# Nanobody design review: an Acinetobacter phasin domain protein

A tryptophan sat among leucines, serines and charged side chains at a largely helical site on the target, a phasin domain-containing protein from Acinetobacter. Nothing was assayed, and all structures and effects on binding were computed.

Target sequence: MSNIKFTQNAIVGLAGFVLNNYGHIKETINEGIELTKKSVSNVRLTTSAIYSLLTATAEAMQSIENEGVLKGLEKKKAVLDYISKEYVETKAEIKAIWSNWLTTVSWFIDQLIAMLNSGRSVLRMYAG

Starting nanobody: EVQLVESGGGLVQAGGSLRLSCVASGITDDLDAMAWYRQPPGNERDWVATIFKDSIYYADSVKGRFTVSRDNAKNTLYLQMNSLEPEDTATYYCWDNYRSIWGQGTLVTVSS

In silico complex, binder last:
Amino acid sequence: MSNIKFTQNAIVGLAGFVLNNYGHIKETINEGIELTKKSVSNVRLTTSAIYSLLTATAEAMQSIENEGVLKGLEKKKAVLDYISKEYVETKAEIKAIWSNWLTTVSWFIDQLIAMLNSGRSVLRMYAG
Amino acid sequence: EVQLVESGGGLVQAGGSLRLSCVASGITDDLDAMAWYRQPPGNERDWVATIFKDSIYYADSVKGRFTVSRDNAKNTLYLQMNSLEPEDTATYYCWDNYRSIWGQGTLVTVSS
């Protein structure tokens, strides 16, 4: 079985492509930011923190893919468990609003998996 | 293979209660990343509640009236809906965030 590997720049580019070309994710992230402002008076989340979380998600996905041990739905669970442990459980403001971001992160992982499986030319677009 | 099947919907008077069930067949681990959504007639699907690990989150519009619970021995997620209002009329869907699957939905109609 071959492992699909991406450089860190390619992973960030893939995340950026998904965020810029799938308007419903962008709207969901914007909605989540607005709900955060209404729901938590001391929220320190910024657009950059959200994109950092999505970048970390893409890096975790690549790491799971490089190990080659997990298959199918178990890859997605492993990525979500990692993000939960390293971000949700360690940052109280993210824990308080995780329901707003869980679905977006889950959908983002689905897009990453689909692109990896299909061999889509997202990387060619960003590389060339 | 994993399937989600919702049940327990129906017609109820305002102020009444219903309990919805979502049976998840084919799952071998705990229901740790599950959610309820609802779609009012002619509108987009709205988030209702989420259970993630040991945490439960609710939309502001349902806090204090709706309660999520799970029974992992039965692979079932529950939504207890109390003090129902006509605005709660919708098709209710179960969602699994680990597997990215929806159930088929169960209709709740709240009459005044």

Numbering is sequential along each chain, not by an antibody scheme. At the start, the binder's CDR2 lay against target W98 and its neighbours, while CDR3 reached target residues from L73 to D81, along with S106 and D110.

## The CDR3 base and the patch around target W98

In trial 1, W95Y was likely an improvement. At the base of CDR3, tryptophan had only brushed target S106, and tyrosine grazed K76, S106 and D110. Binder Y98 gained packing on target D81, while binder N97 lost a backbone hydrogen bond to S106. These small changes did not clearly explain the gain, but the variant became the parent, the best design so far and the basis for further replacements.

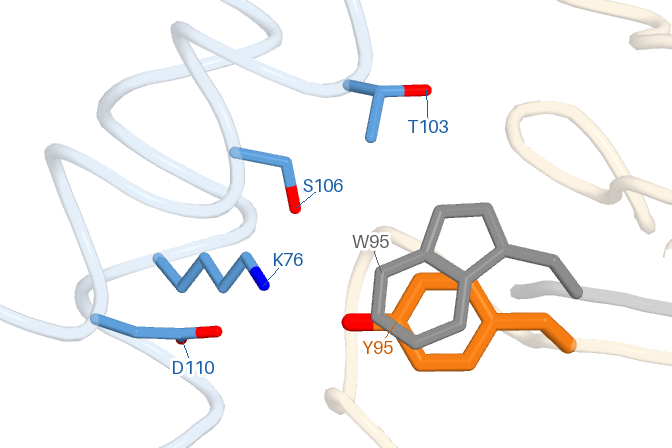
W95Y near target K76, S106 and D110, with the old side chain gray, the new one orange and target residues blue. Throughout, dashed lines are the polar contacts of just the one model drawn; the discussion ignores those that don't recur across predictions.

With F52G in trial 2, the modelled complex appeared far less stable than the parent. The CDR2 phenylalanine had rested against target S84, W98 and L102, and with glycine the binder could not be placed reliably. Removing the ring probably left this mostly hydrophobic patch uncovered.

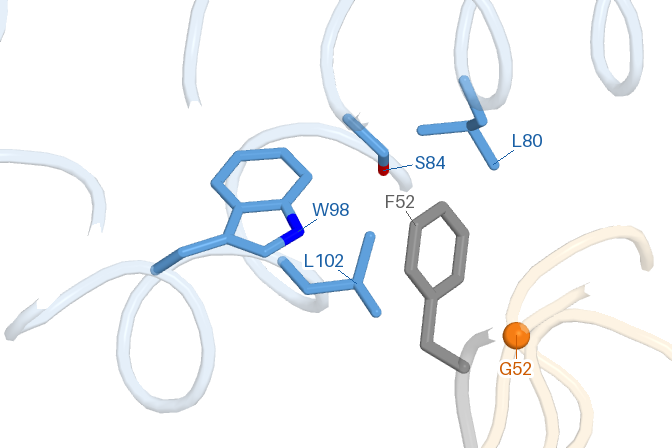
F52G beside target L80, S84, W98 and L102.

Trial 3 paired N97K with S100W, and the predicted effect was strongly unfavorable for binding. In CDR3, N97 had hydrogen-bonded to target K76 and S106, and S100 to K76 and D110. No dependable binding geometry emerged. The larger side chains may have crowded these polar contacts, but neither could be blamed individually.

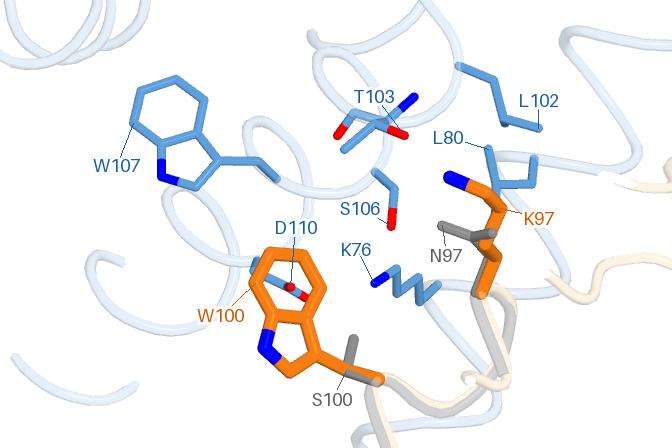
N97K and S100W laid onto the parent's pose, near target K76, T103, S106 and D110.

## Around target D81 and the K76–D110 pair

In trial 4, Y98D was likely a major setback. The CDR3 tyrosine had packed against target K77, L80 and D81 and hydrogen-bonded to D81. Aspartate left the pose uncertain, plausibly because it removed that packing and brought a negative charge near D81.

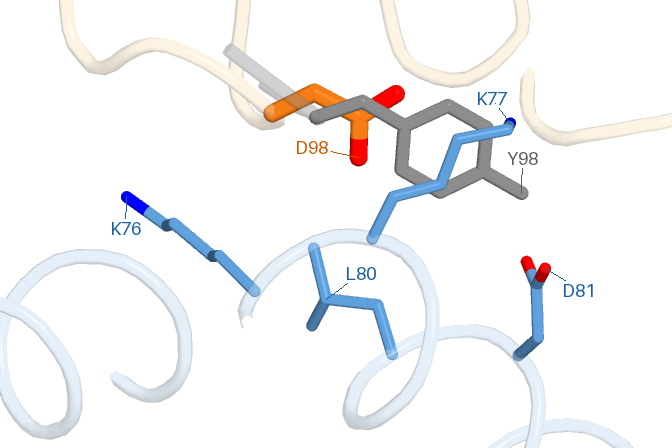
Y98D beside target K77, L80 and D81.

Carrying F52Y in trial 5, the modelled complex appeared about as stable as the parent. Tyrosine kept target S84 and L102, lost W98 and hydrogen-bonded to D81. The binder shifted, gaining contacts with target S39 and N100 but losing others, including binder N97's bond to S106. Gains and losses may have cancelled, and phenylalanine stayed.

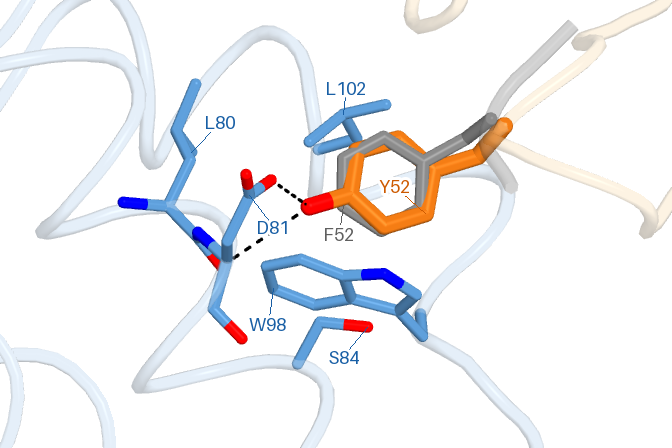
F52Y among target D81, S84, W98 and L102.

The predicted effect of F52S in trial 6 was strongly unfavorable. The ring's contacts with target S84, W98 and L102 gave way to an unresolved pose. Like glycine, serine was probably too small to cover the patch.

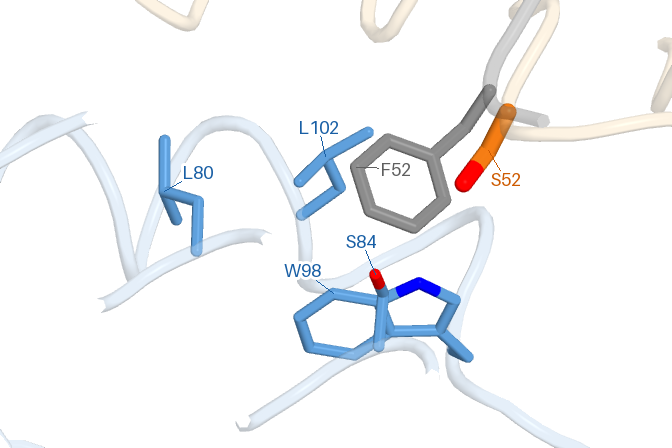
F52S near target L80, S84, W98 and L102.

In trial 7, S100T was likely a setback. Threonine preserved serine's hydrogen bonds to target K76 and D110, but the binder moved. Despite some new contacts, binder Y98 lost its hold on target D81, and binder N97 its bond to S106. The extra methyl group may have fitted only at the expense of its neighbours.

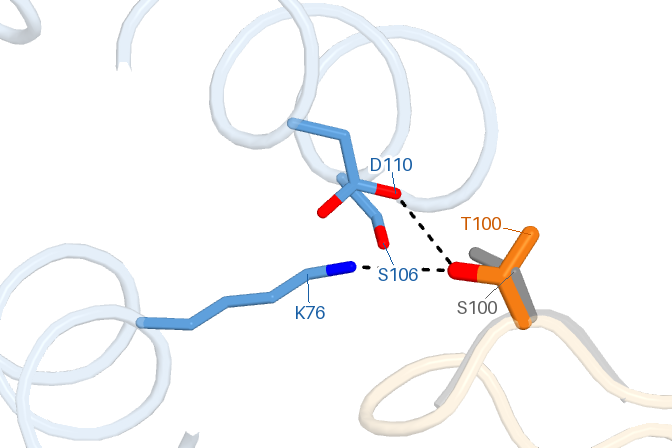
S100T near target K76, S106 and D110, with the parent laid onto the new pose.

With Y98K in trial 8, the computed complex appeared much less stable than the parent. Lysine could in principle have paired with target D81, yet no credible arrangement replaced the tyrosine's contacts. Repulsion from target K77 or poorer cover of L80 might have been responsible.

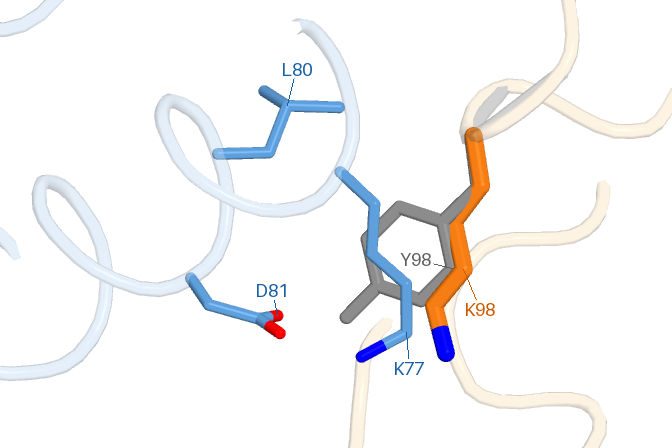
Y98K laid onto the parent's pose, beside target K77, L80 and D81.

S100D, in trial 9, was predicted to be highly unfavorable for binding. Serine had bridged target K76 and D110, whereas the aspartate variant had no reliable placement. A hydroxyl can both accept and donate hydrogen bonds, while a carboxylate would probably repel D110.

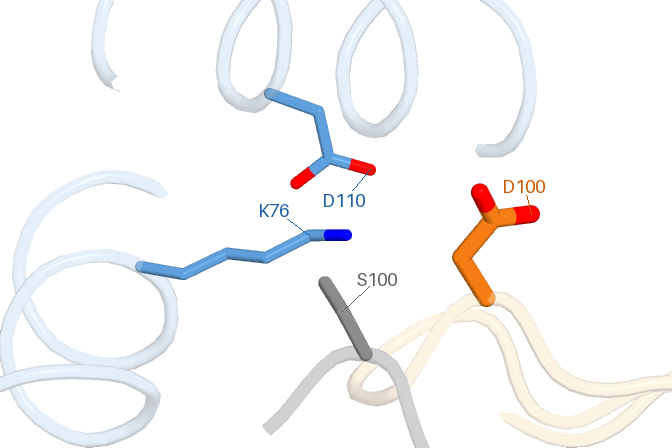
S100D with target K76 and D110.

In trial 10, Y98F was likely a step backward. It removed the hydroxyl that had bonded to target D81, and the pose became uncertain. That bond may have helped seat an aromatic ring between the charges of target K77 and D81.

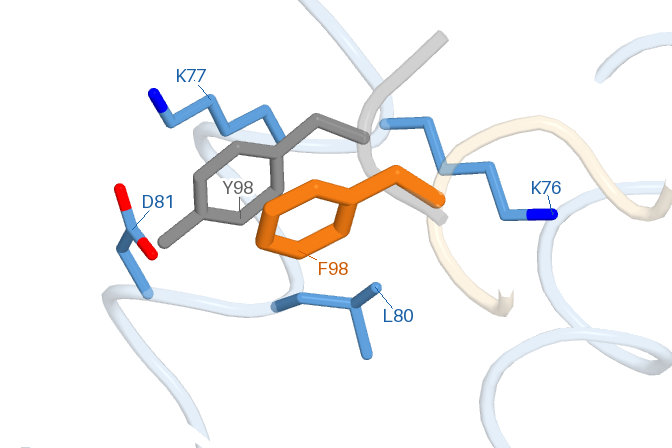
Y98F near target K77, L80 and D81.

Carrying Y98I in trial 11, the modelled complex appeared roughly as stable as the parent. Isoleucine exchanged the tyrosine's contacts for a backbone hydrogen bond to target K76. Binder N97 gained a bond to target T103, and binder R99 left L73. The bond to D81 thus seemed dispensable, although the contacts did not settle why isoleucine outdid phenylalanine. Tyrosine was retained.

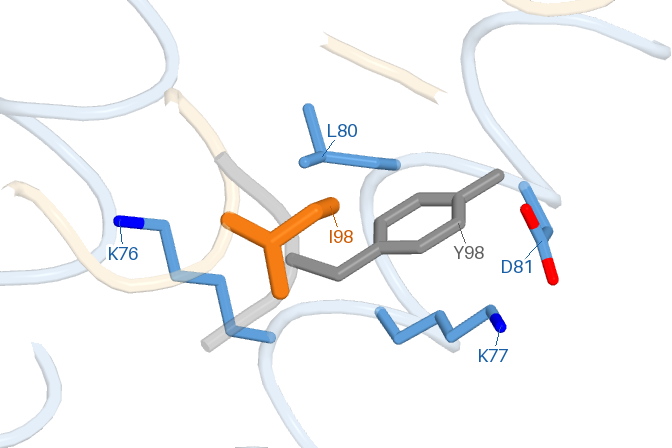
Y98I beside target K76, K77, L80 and D81.

## CDR2 against target L80, S84 and L102

Trial 12 combined F52W and K53R, with a favorable predicted effect on binding. Tryptophan kept the packing on target S84, W98 and L102, reached L80 and hydrogen-bonded to S84. Arginine maintained lysine's salt bridge to D81. Binder T50 also engaged target S99, though binder Y98 lost its bond to D81. The broader ring was a plausible cause, but neither replacement was tested alone. Both were carried forward.

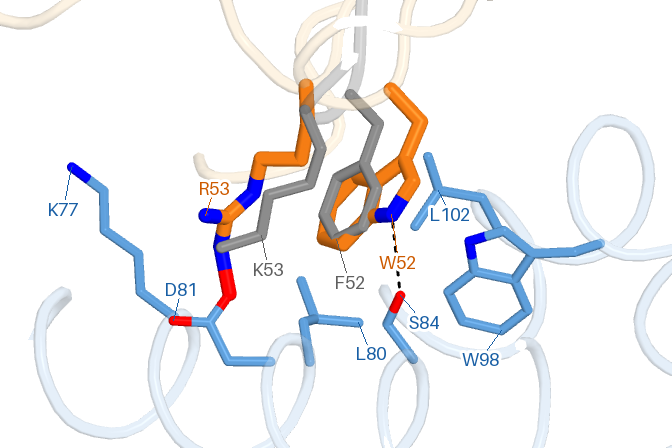
F52W and K53R among target L80, D81, S84, W98 and L102.

In trial 13, W52R was likely a severe setback. Arginine still bonded to target S84 and added a salt bridge to D81, but gave up all of tryptophan's packing. Together with the earlier replacements here, this suggested that aromatic cover mattered more than extra polar contacts.

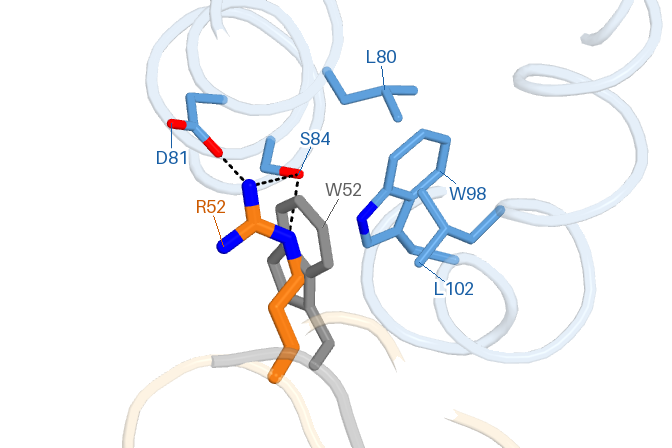
W52R beside target L80, D81, S84, W98 and L102.

## The target helix from S99 to S106

With the reversion Y95W in trial 14, the modelled complex appeared less stable than the parent. Tyrosine by then lay against target T103, and tryptophan kept that contact and added a hydrogen bond. However, binder N97 lost packing on T103 and binder S100 lost a bond to S106, suggesting that the bulkier ring disturbed the loop.

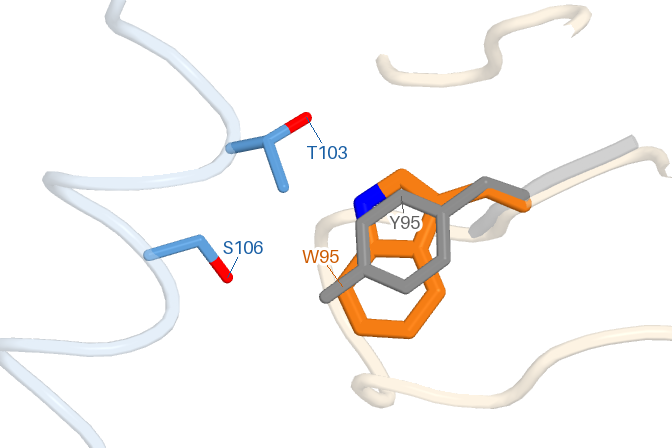
Y95W near target T103 and S106.

The predicted effect of Y95D in trial 15 was about neutral. Aspartate traded packing on target T103 for a hydrogen bond, while binder N97 lost its bond to that residue's backbone. A ring seemed unnecessary here, but the parent kept tyrosine.

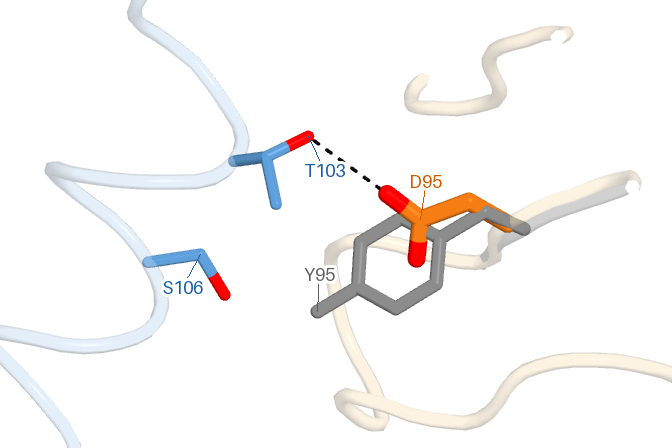
Y95D near target T103 and S106.

In trial 16, N97Y was likely a setback. Tyrosine retained the packing on target L102 and T103 and the backbone bond to S106, but lost asparagine's hydrogen bonds to the side chain and backbone of T103. Binder T50 also parted from target S99. Packing alone apparently could not compensate.

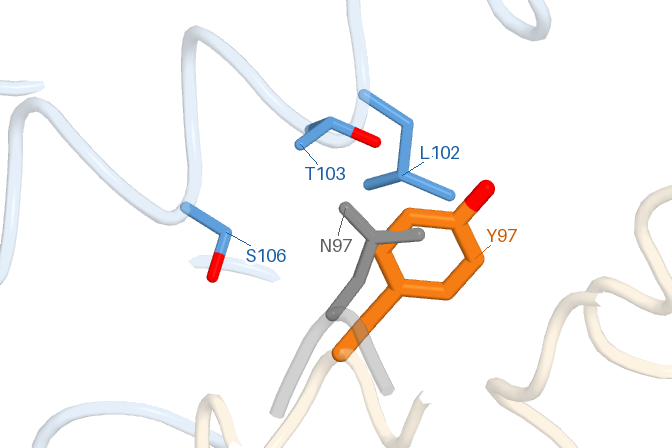
N97Y beside target L102, T103 and S106.

Carrying Y57G in trial 17, the computed complex appeared more stable than the parent. The CDR2 tyrosine had leaned on target S99, which glycine scarcely reached, and binder W47 and D60 lost contacts around target S39 and S41. The contacts did not explain the improvement. This variant became the parent.

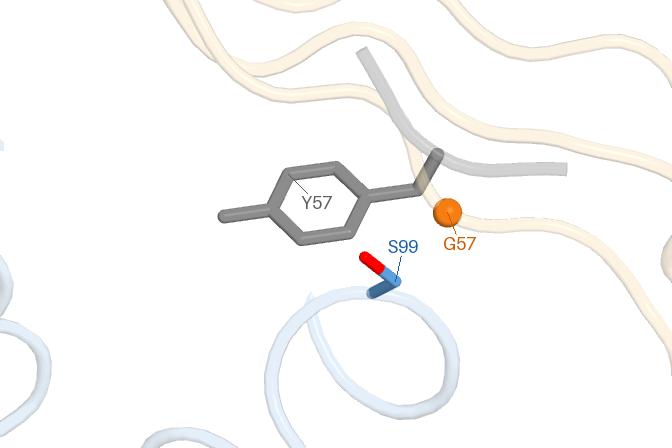
Y57G beside target S99.

N97H, in trial 18, was predicted to be unfavorable for binding. Histidine kept contact with target K76 and L102 and both packed against and bonded to S106, but lost all of asparagine's contacts with T103. The salt bridge from binder D29 to target K77 also disappeared.

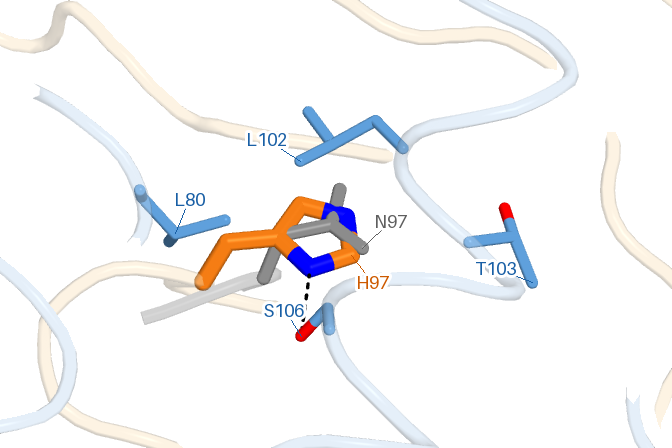
N97H among target L80, L102, T103 and S106.

In trial 19, N97F was likely a step backward. Phenylalanine lay against target L102 and S106, but its side chain could not hydrogen-bond to T103. Binder R53 gained a salt bridge to target E89, while binder D29 lost its bridge to K77. Every ring tried here had forfeited the T103 bonds, a probable reason for the preference for asparagine.

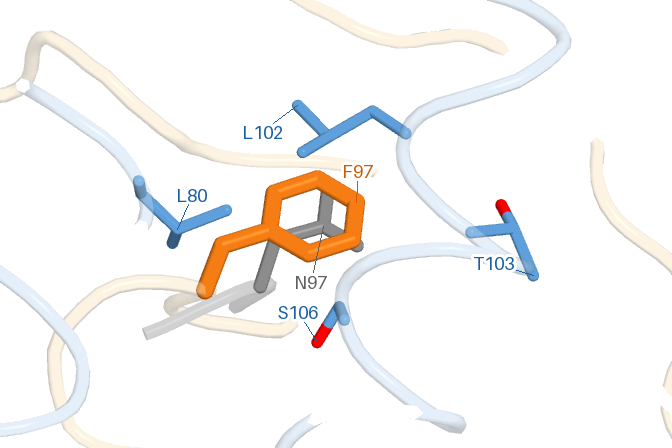
N97F among target L80, L102, T103 and S106.

## The whole interface

The best design came from trial 17 and carried F52W, K53R, Y57G and W95Y. It was predicted to bind far better than the starting nanobody, with moderate confidence in the modelled interface.

Final nanobody: EVQLVESGGGLVQAGGSLRLSCVASGITDDLDAMAWYRQPPGNERDWVATIWRDSIGYADSVKGRFTVSRDNAKNTLYLQMNSLEPEDTATYYCYDNYRSIWGQGTLVTVSS

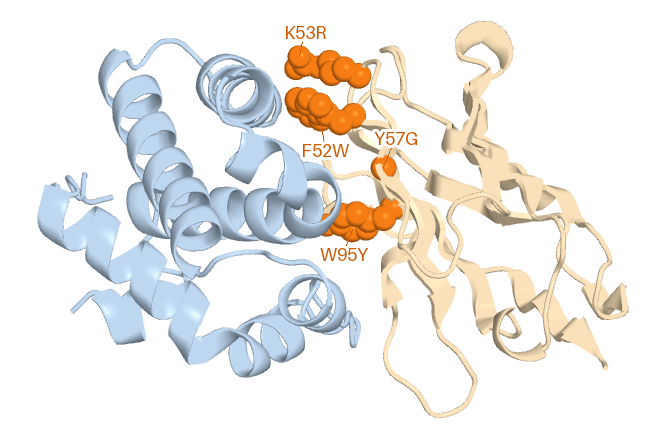
The final complex, with the target pale blue, the binder pale orange and side chains that differ from the start as orange spheres.

In CDR2, the predictions favored an aromatic residue at binder position 52 over target L80, S84, W98 and L102. The best result paired tryptophan there with arginine at 53, facing target D81. In CDR3 they favored compact polar side chains: asparagine at 97 for target T103, and serine at 100 between target K76 and D110. Binder position 98 accepted tyrosine or isoleucine, 95 accepted tyrosine or aspartate, and 57 did better as glycine than as tyrosine.

The predictions weighed against small residues or arginine at binder position 52, tryptophan at 95, rings at 97, either charge or phenylalanine at 98, and aspartate or even threonine at 100.